# Fitting a nanobody to the strands of Rof

A binding site built mostly from β-strands poses a mixed chemical problem: the binder must cover nonpolar surface while finding partners for nearby charges and exposed backbone groups. On Rof, a transcriptional antiterminator from Pseudomonadota, the site combined tyrosine rings and threonines with acidic and basic side chains. Every structure and outcome here was computed by a prediction model rather than measured.

Target: MTSTAAQYSPISCEFHDRLEDLATVRRPTQIHYRDADGLLQQRTETITDVYSLGGAEYLTLKTGETLRLDQLLEVDGEKLADY

Starting nanobody: EVQLLESGGGEVQPGGSLRLSCAASGFTDPVLAMSWYRQAPGKQREWVSVITYRGNINYAESVKGRFTISRDNAKNTLYLQMSSLRAEDTAVYYCVRTVAKEIGGVPTVVKYWGQGTLVTVKP

This is the structural model for those sequences.
Amino acid sequence: MTSTAAQYSPISCEFHDRLEDLATVRRPTQIHYRDADGLLQQRTETITDVYSLGGAEYLTLKTGETLRLDQLLEVDGEKLADY
Amino acid sequence: EVQLLESGGGEVQPGGSLRLSCAASGFTDPVLAMSWYRQAPGKQREWVSVITYRGNINYAESVKGRFTISRDNAKNTLYLQMSSLRAEDTAVYYCVRTVAKEIGGVPTVVKYWGQGTLVTVKP
């Protein structure tokens, strides 16, 4: 019997550090991401936390909306693909 | 089967207070956030308050200073203490639990909604 482990693709440490800085300063920030339905969203939101849980990494917005970090496409003018 | 049951709604005079409760049962996935939303007649649903996994608490500007969110992890219950109620607070209030659910082996952010409890603040 063979099992397959769940996979989350961690983002770069440099981009992760950028997100933690944004969560510390808590200023409105332009964020591009794919929502749970796969739809592209472009919003100005305030990041309030970044954390790890169960082998994946998440951020929270001021409203408590939670994104897994690999849903992000661009934050504060910086594209995840450039890191 | 997961369930969220809100209670504590009712009619109140302006300036009054109510305490909403939301009892959760059947949840086994890690909790990412617990939130309150509300929907007034003829309006879109709006966010009210949240407690996140890491303990961050935030409020919509319209309720800040009047509402207090809290939780009791031993009872698996979320609360909203509402004070200084105004006519514009009249709405159905919904409890929302956001979890990391494994779907196809991948942790996926999923929201569960309660059925709501009505709060009416008389003019």
């Amino acid at each position: 019997m063979t099992s397959t482990a769940a996979q989350y693709s961690p983002i770069s440490c440099e981009f992760h550090d950028r997100l933690e800085d944004l969560a510390t300063v808590r200023r409105p920030t332009q964020i591009h991401y794919r929502d749970a339905d796969g739809l592209l969203q472009q919003r100005t939101e305030t990041i309030t936390d970044v954390y790890s849980l169960g082998g994946a990494e998440y951020l929270t917005l001021k409203t408590g909306e939670t994104l897994r970090l690999d849903q992000l496409l661009e934050v504060d003018g910086e594209k995840l693909a450039d890191y | 089967e997961v369930q969220l049951l809100e209670s504590g709604g009712g009619e109140v005079q302006p300036g009054g207070s109510l305490r909403l409760s939301c009892a959760a049962s059947g949840f086994t996935d890690p909790v990412l956030a617990m939130s309150w939303y509300r929907q007034a007649p003829g309006k879109q649903r709006e966010w009210v308050s949240v407690i996140t996994y890491r303990g961050n608490i935030n409020y919509a500007e319209s309720v800040k200073g009047r509402f207090t969110i809290s939780r009791d992890n031993a009872k698996n219950t979320l609360y909203l203490q509402m004070s200084s109620l105004r006519a514009e607070d009249t709405a159905v209030y919904y409890c929302v639990r956001t979890v990391a659910k494994e779907i196809g082996g991948v942790p996926t952010v999923v929201k569960y909604w309660g059925q709501g409890t009505l709060v009416t603040v008389k003019p």

Numbering is sequential along each chain and follows no antibody scheme. At the start, binder L32 in CDR1 lay against target Y51, Y58 and T66. CDR2 and framework W47 covered residues between target D49 and G64, while CDR3 reached target Y58 and R68. Each step made one swap in the template, the best design so far, and was judged against it.

## Step 1: N58F

The CDR2 swap N58F left the ranking about the same and was not kept. Asparagine had touched target K62 and hydrogen-bonded to its backbone. Phenylalanine gave up that bond but contacted target R26, T48 and K62, so gains and losses may have cancelled.

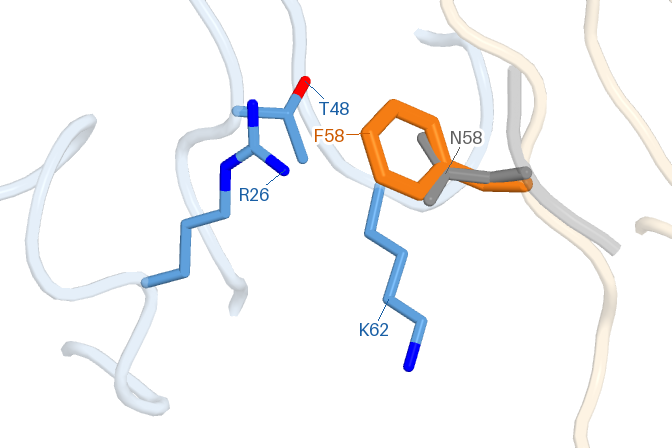
N58F beside target R26, T48 and K62, with the old side chain gray, the new one orange and target residues blue. Here and below, any dashes link polar atoms that lie close in one sampled model; some don't hold up in repeat predictions, and the text doesn't count them.

## Step 2: T98Y

With T98Y in CDR3, predicted affinity increased, and this design became the template. Threonine had made no steady contact, whereas tyrosine reached target G64, E65 and T66, probably covering unused surface. Elsewhere, binder K111 gained a salt bridge to target D37, and binder N58 lost its hydrogen bond.

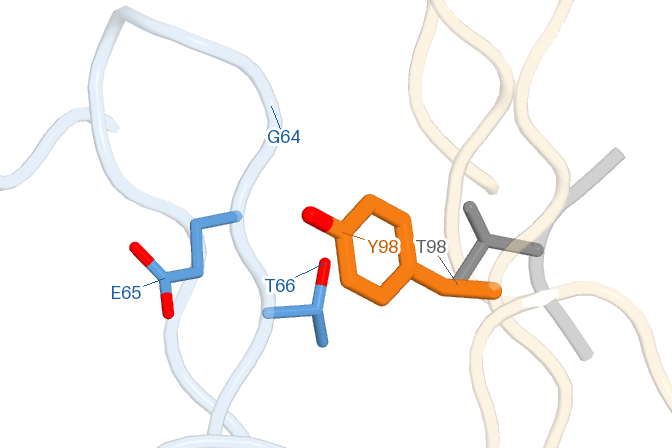
T98Y beside target G64, E65 and T66.

## Step 3: L32W

L32W in CDR1 ranked far worse and was dropped. Leucine had rested against target Y58 and T66, its backbone hydrogen-bonded to target Y51. The variant could not be placed reliably on Rof, perhaps because the indole was too bulky for this spot.

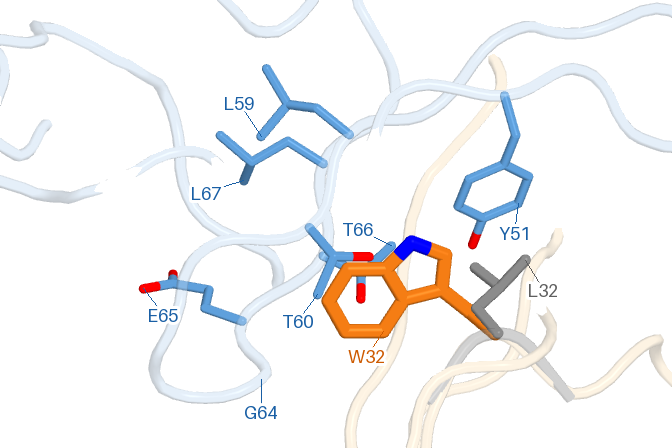
L32W laid onto the earlier design's pose, with target Y51, T60, T66 and their neighbours.

## Step 4: Y53R

Predicted affinity decreased sharply with Y53R in CDR2, so tyrosine stayed. Both side chains lay against target Y51 and L53, and the contacts alone did not explain the loss. An aromatic ring may suit these largely nonpolar neighbours better than a flexible, charged chain.

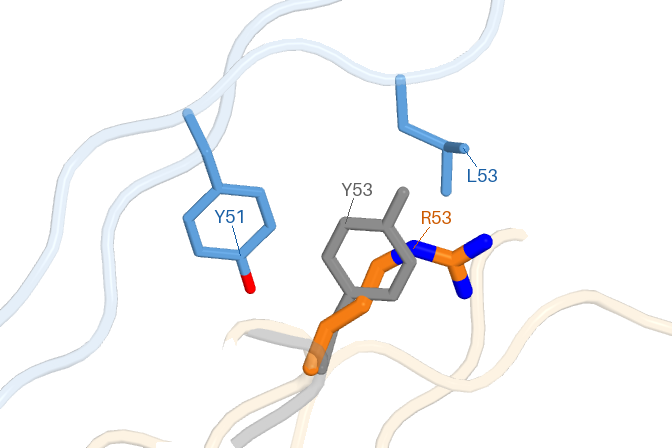
Y53R beside target Y51 and L53.

## Step 5: T52N

T52N in CDR2 was predicted to stabilize the complex and joined T98Y in the template. Asparagine preserved threonine's contact with target T60 and added hydrogen bonds to target D49 and T60. Its amide plausibly reached partners that the shorter hydroxyl side chain could not.

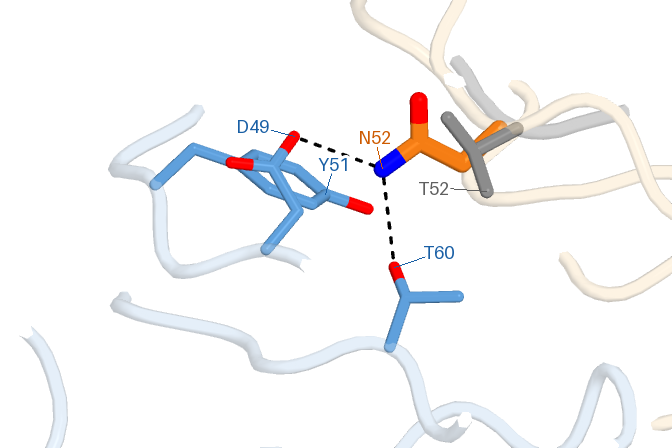
T52N beside target D49, Y51 and T60.

## Step 6: P107W

The CDR3 swap P107W ranked worse and was set aside. The backbone hydrogen bond to target R68 survived, and tryptophan touched target A6. However, binder V106 lost target A6 and Q7, and binder Y98 lost target T66. Removing proline's rigid ring may have shifted the loop.

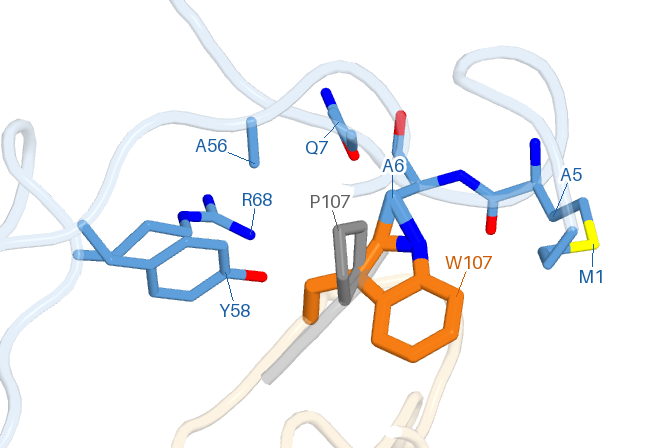
P107W among target residues including A6, Q7, Y58 and R68.

## Step 7: L32I

L32I caused a large decrease in predicted affinity, and leucine was retained. It had nestled against target Y51, Y58 and T66, but its isomer yielded no dependable binding geometry. Since the two are the same size, shape probably mattered: isoleucine branches closer to the backbone.

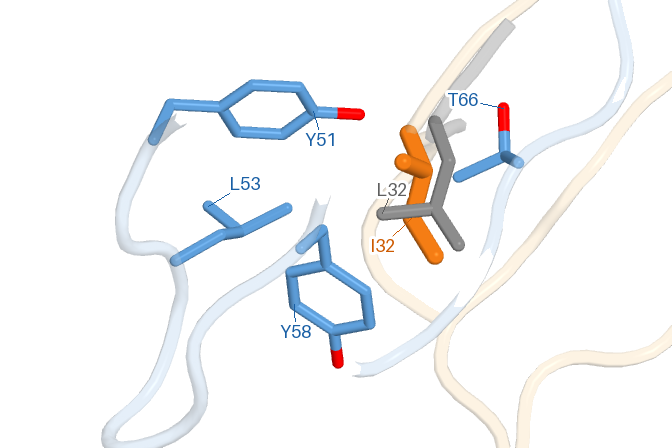
L32I beside target Y51, L53, Y58 and T66.

## Step 8: Y98L

Y98L was predicted to destabilize the complex and was not adopted. Tyrosine had spanned target G64, E65 and T66, while leucine only grazed G64 and T66. Together with the original threonine, this suggested that the position needed the reach of a flat ring.

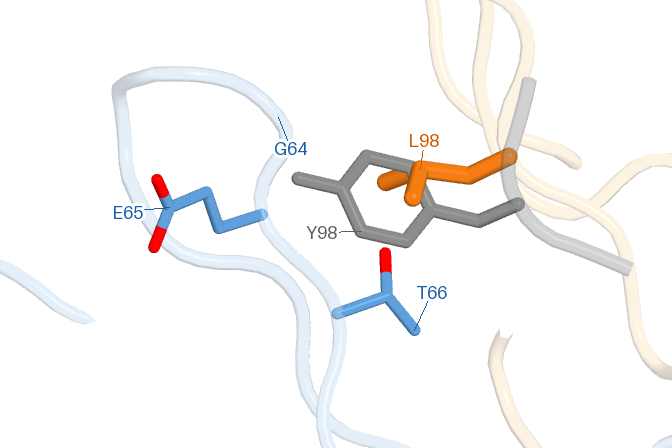
Y98L beside target G64, E65 and T66.

## Step 9: N58F

Made now alongside T52N/T98Y, N58F ranked better and entered the template. Phenylalanine extended the contact from target K62 to T48, and binder R54 gained a hydrogen bond to the backbone of target V50. Binder N52 lost its hydrogen bonds, as did the L32 backbone.

The same swap had been neutral in step 1. One possible reason for the difference was that binder N58 had since lost its own hydrogen bond, making it cheaper to replace.

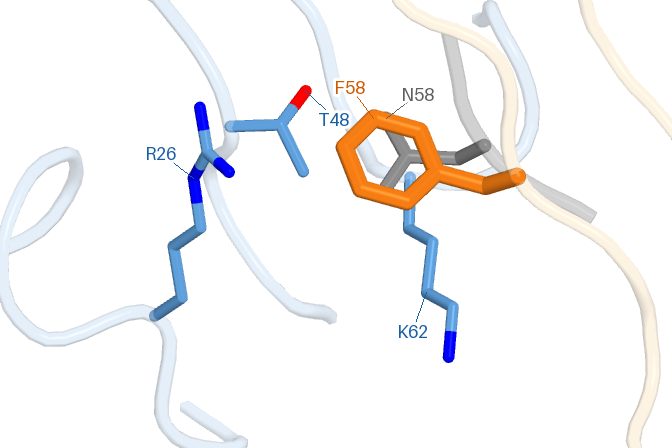
N58F beside target R26, T48 and K62.

## Step 10: V109H

V109H in CDR3 ranked far below the template and was discarded. Valine had sat against target Y58, T66 and L67, whereas histidine gave no trustworthy model of the complex. A larger, more polar ring probably fitted this patch poorly.

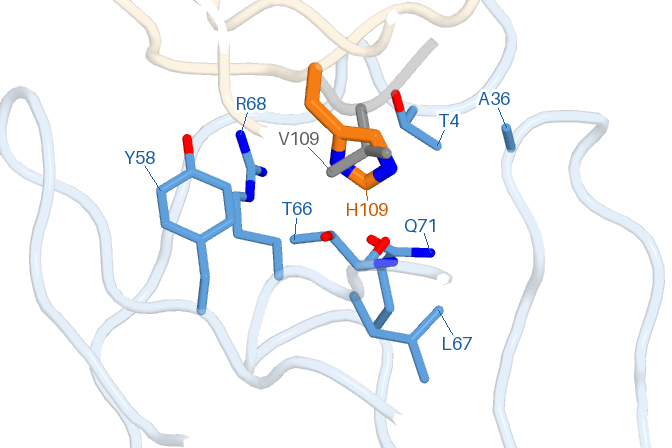
V109H among target residues including Y58, T66, L67 and R68.

## Step 11: S35Q

A steep fall in predicted affinity followed S35Q in CDR1, so serine remained. Both residues hydrogen-bonded to the backbone of target T63, but binder Y98 lost contact with target G64. Glutamine may have crowded the interface, although this small change hardly accounted for so large an effect.

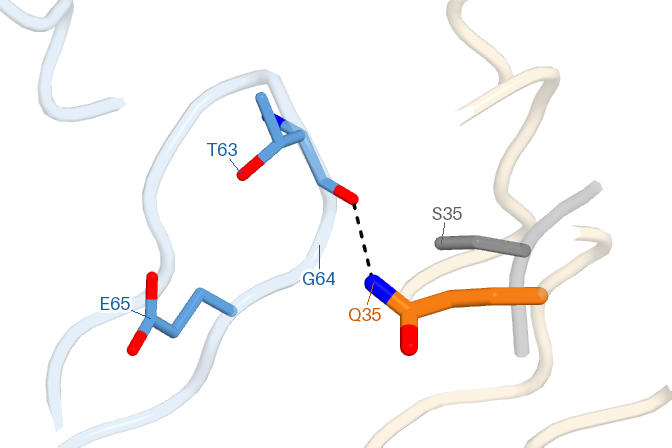
S35Q beside target T63, G64 and E65.

## Step 12: Y59W

Y59W in CDR2 ranked about level with the template, which stayed unchanged. Either ring merely brushed target K62, consistent with a position at the margin of the interface.

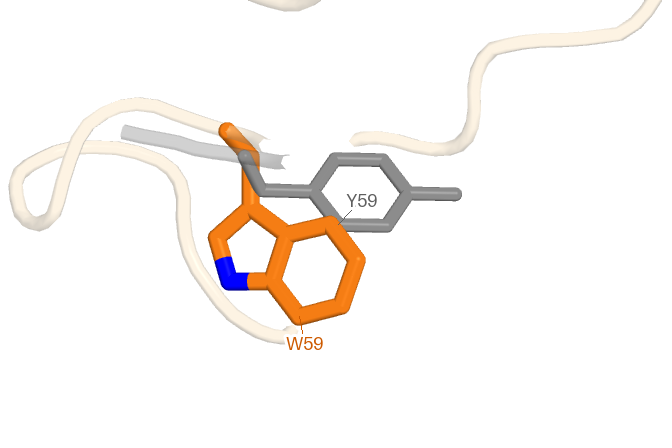
Y59W, with no target residue close enough to be drawn.

## Step 13: Y98R

Y98R was predicted to destabilize the complex greatly and was rejected. Tyrosine had lain over target G64 and E65; with arginine, the nanobody's placement became uncertain. A nearby glutamate was apparently not enough to make a positive charge a substitute for the ring.

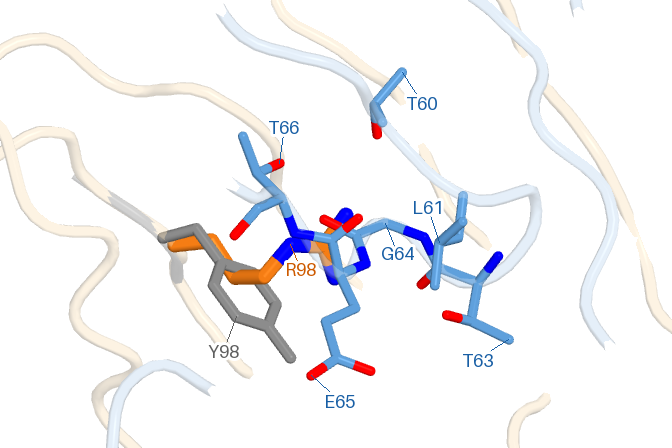
Y98R laid onto the earlier design's pose, with target G64, E65, T66 and their neighbours.

## Step 14: F58L

Predicted affinity decreased with F58L, and the template kept phenylalanine. Leucine still touched target T48 and K62. The hydrogen bonds of binder L32 and N52 returned, while that from binder R54 to target V50 disappeared. The restored bonds seemingly could not make up for losing this link and the broad ring.

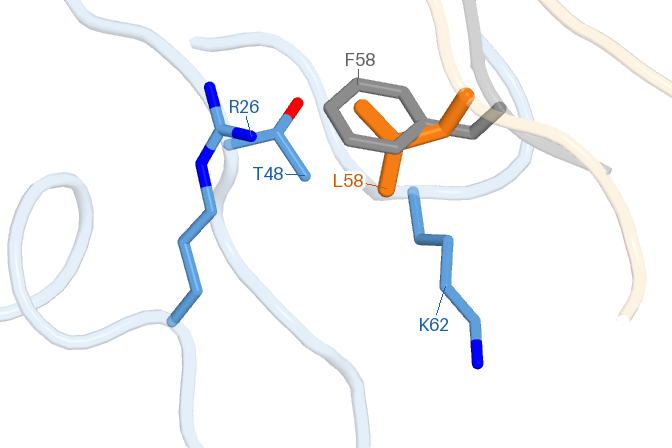
F58L beside target R26, T48 and K62.

## Step 15: T108A

T108A in CDR3 ranked worse and went no further. Both residues made only glancing contact with target R68, but binder K111 lost its salt bridge to target D37. Threonine may have helped indirectly, by supporting the loop's shape.

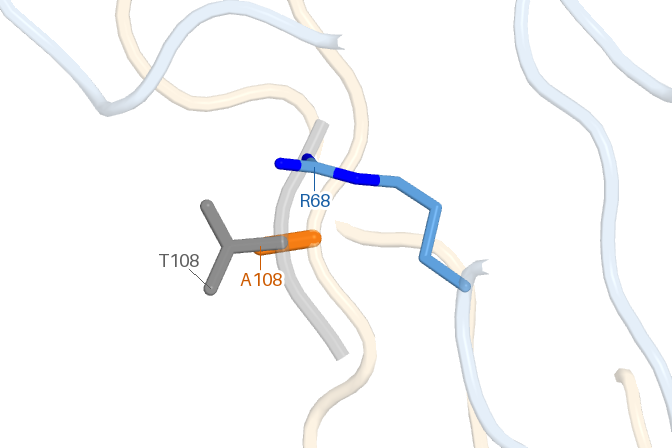
T108A beside target R68.

## Step 16: R54L

With R54L in CDR2, predicted affinity dropped greatly, so arginine was kept. Leucine still touched target D49 but could form neither arginine's salt bridge to it nor the hydrogen bond to the backbone of target V50. Binder K111 also lost its salt bridge. New hydrogen bonds from binder N52 and N56 to target D49 apparently could not replace the charge pairing.

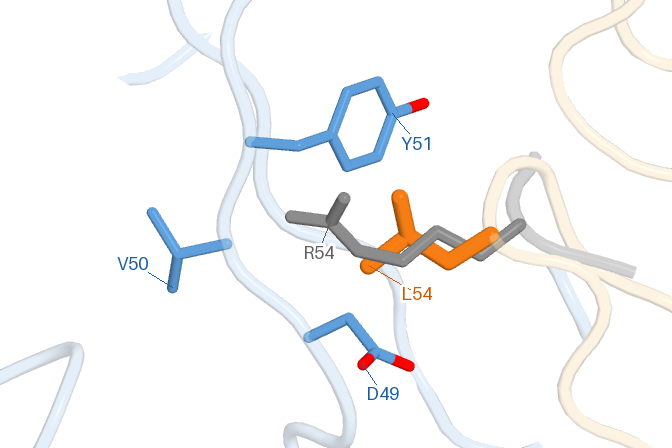
R54L beside target D49, V50 and Y51.

## The resulting design: T52N/N58F/T98Y

The best design overall carried T52N/N58F/T98Y. It ranked far better than the start, and its interface was predicted with confidence.

Final nanobody: EVQLLESGGGEVQPGGSLRLSCAASGFTDPVLAMSWYRQAPGKQREWVSVINYRGNIFYAESVKGRFTISRDNAKNTLYLQMSSLRAEDTAVYYCVRYVAKEIGGVPTVVKYWGQGTLVTVKP

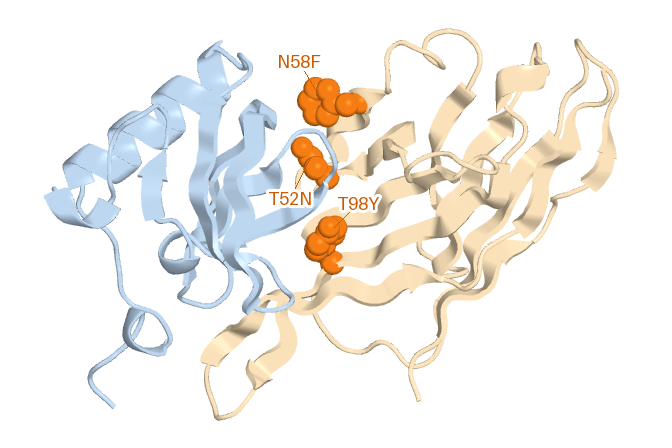
The whole final complex, with the target pale blue, the binder pale orange and side chains that differ from the start as orange spheres.

## What this target wanted from a binder

The predictions favored aromatic rings at three binder positions: Y98 over target G64 and E65, F58 against target T48 and K62, and Y53 against target Y51 and L53. Around target Y58 and T66, they favored the aliphatic shapes of binder L32 and V109.

Among polar residues, they favored binder R54 paired with target D49, a small S35 bonded to the backbone of target T63, and N52 beside target T60, although the final model lacked that asparagine's hydrogen bonds. Binder P107 and T108 were best retained, possibly for loop shape. Binder W47 and K111 also made contacts but were never varied.

The predictions argued against enlarging binder positions 32, 35, 107 or 109, moving the branch at 32, replacing the interface rings with leucine or arginine where tried, and removing the charge at 54. They also favored retesting a neutral swap once its surroundings had changed.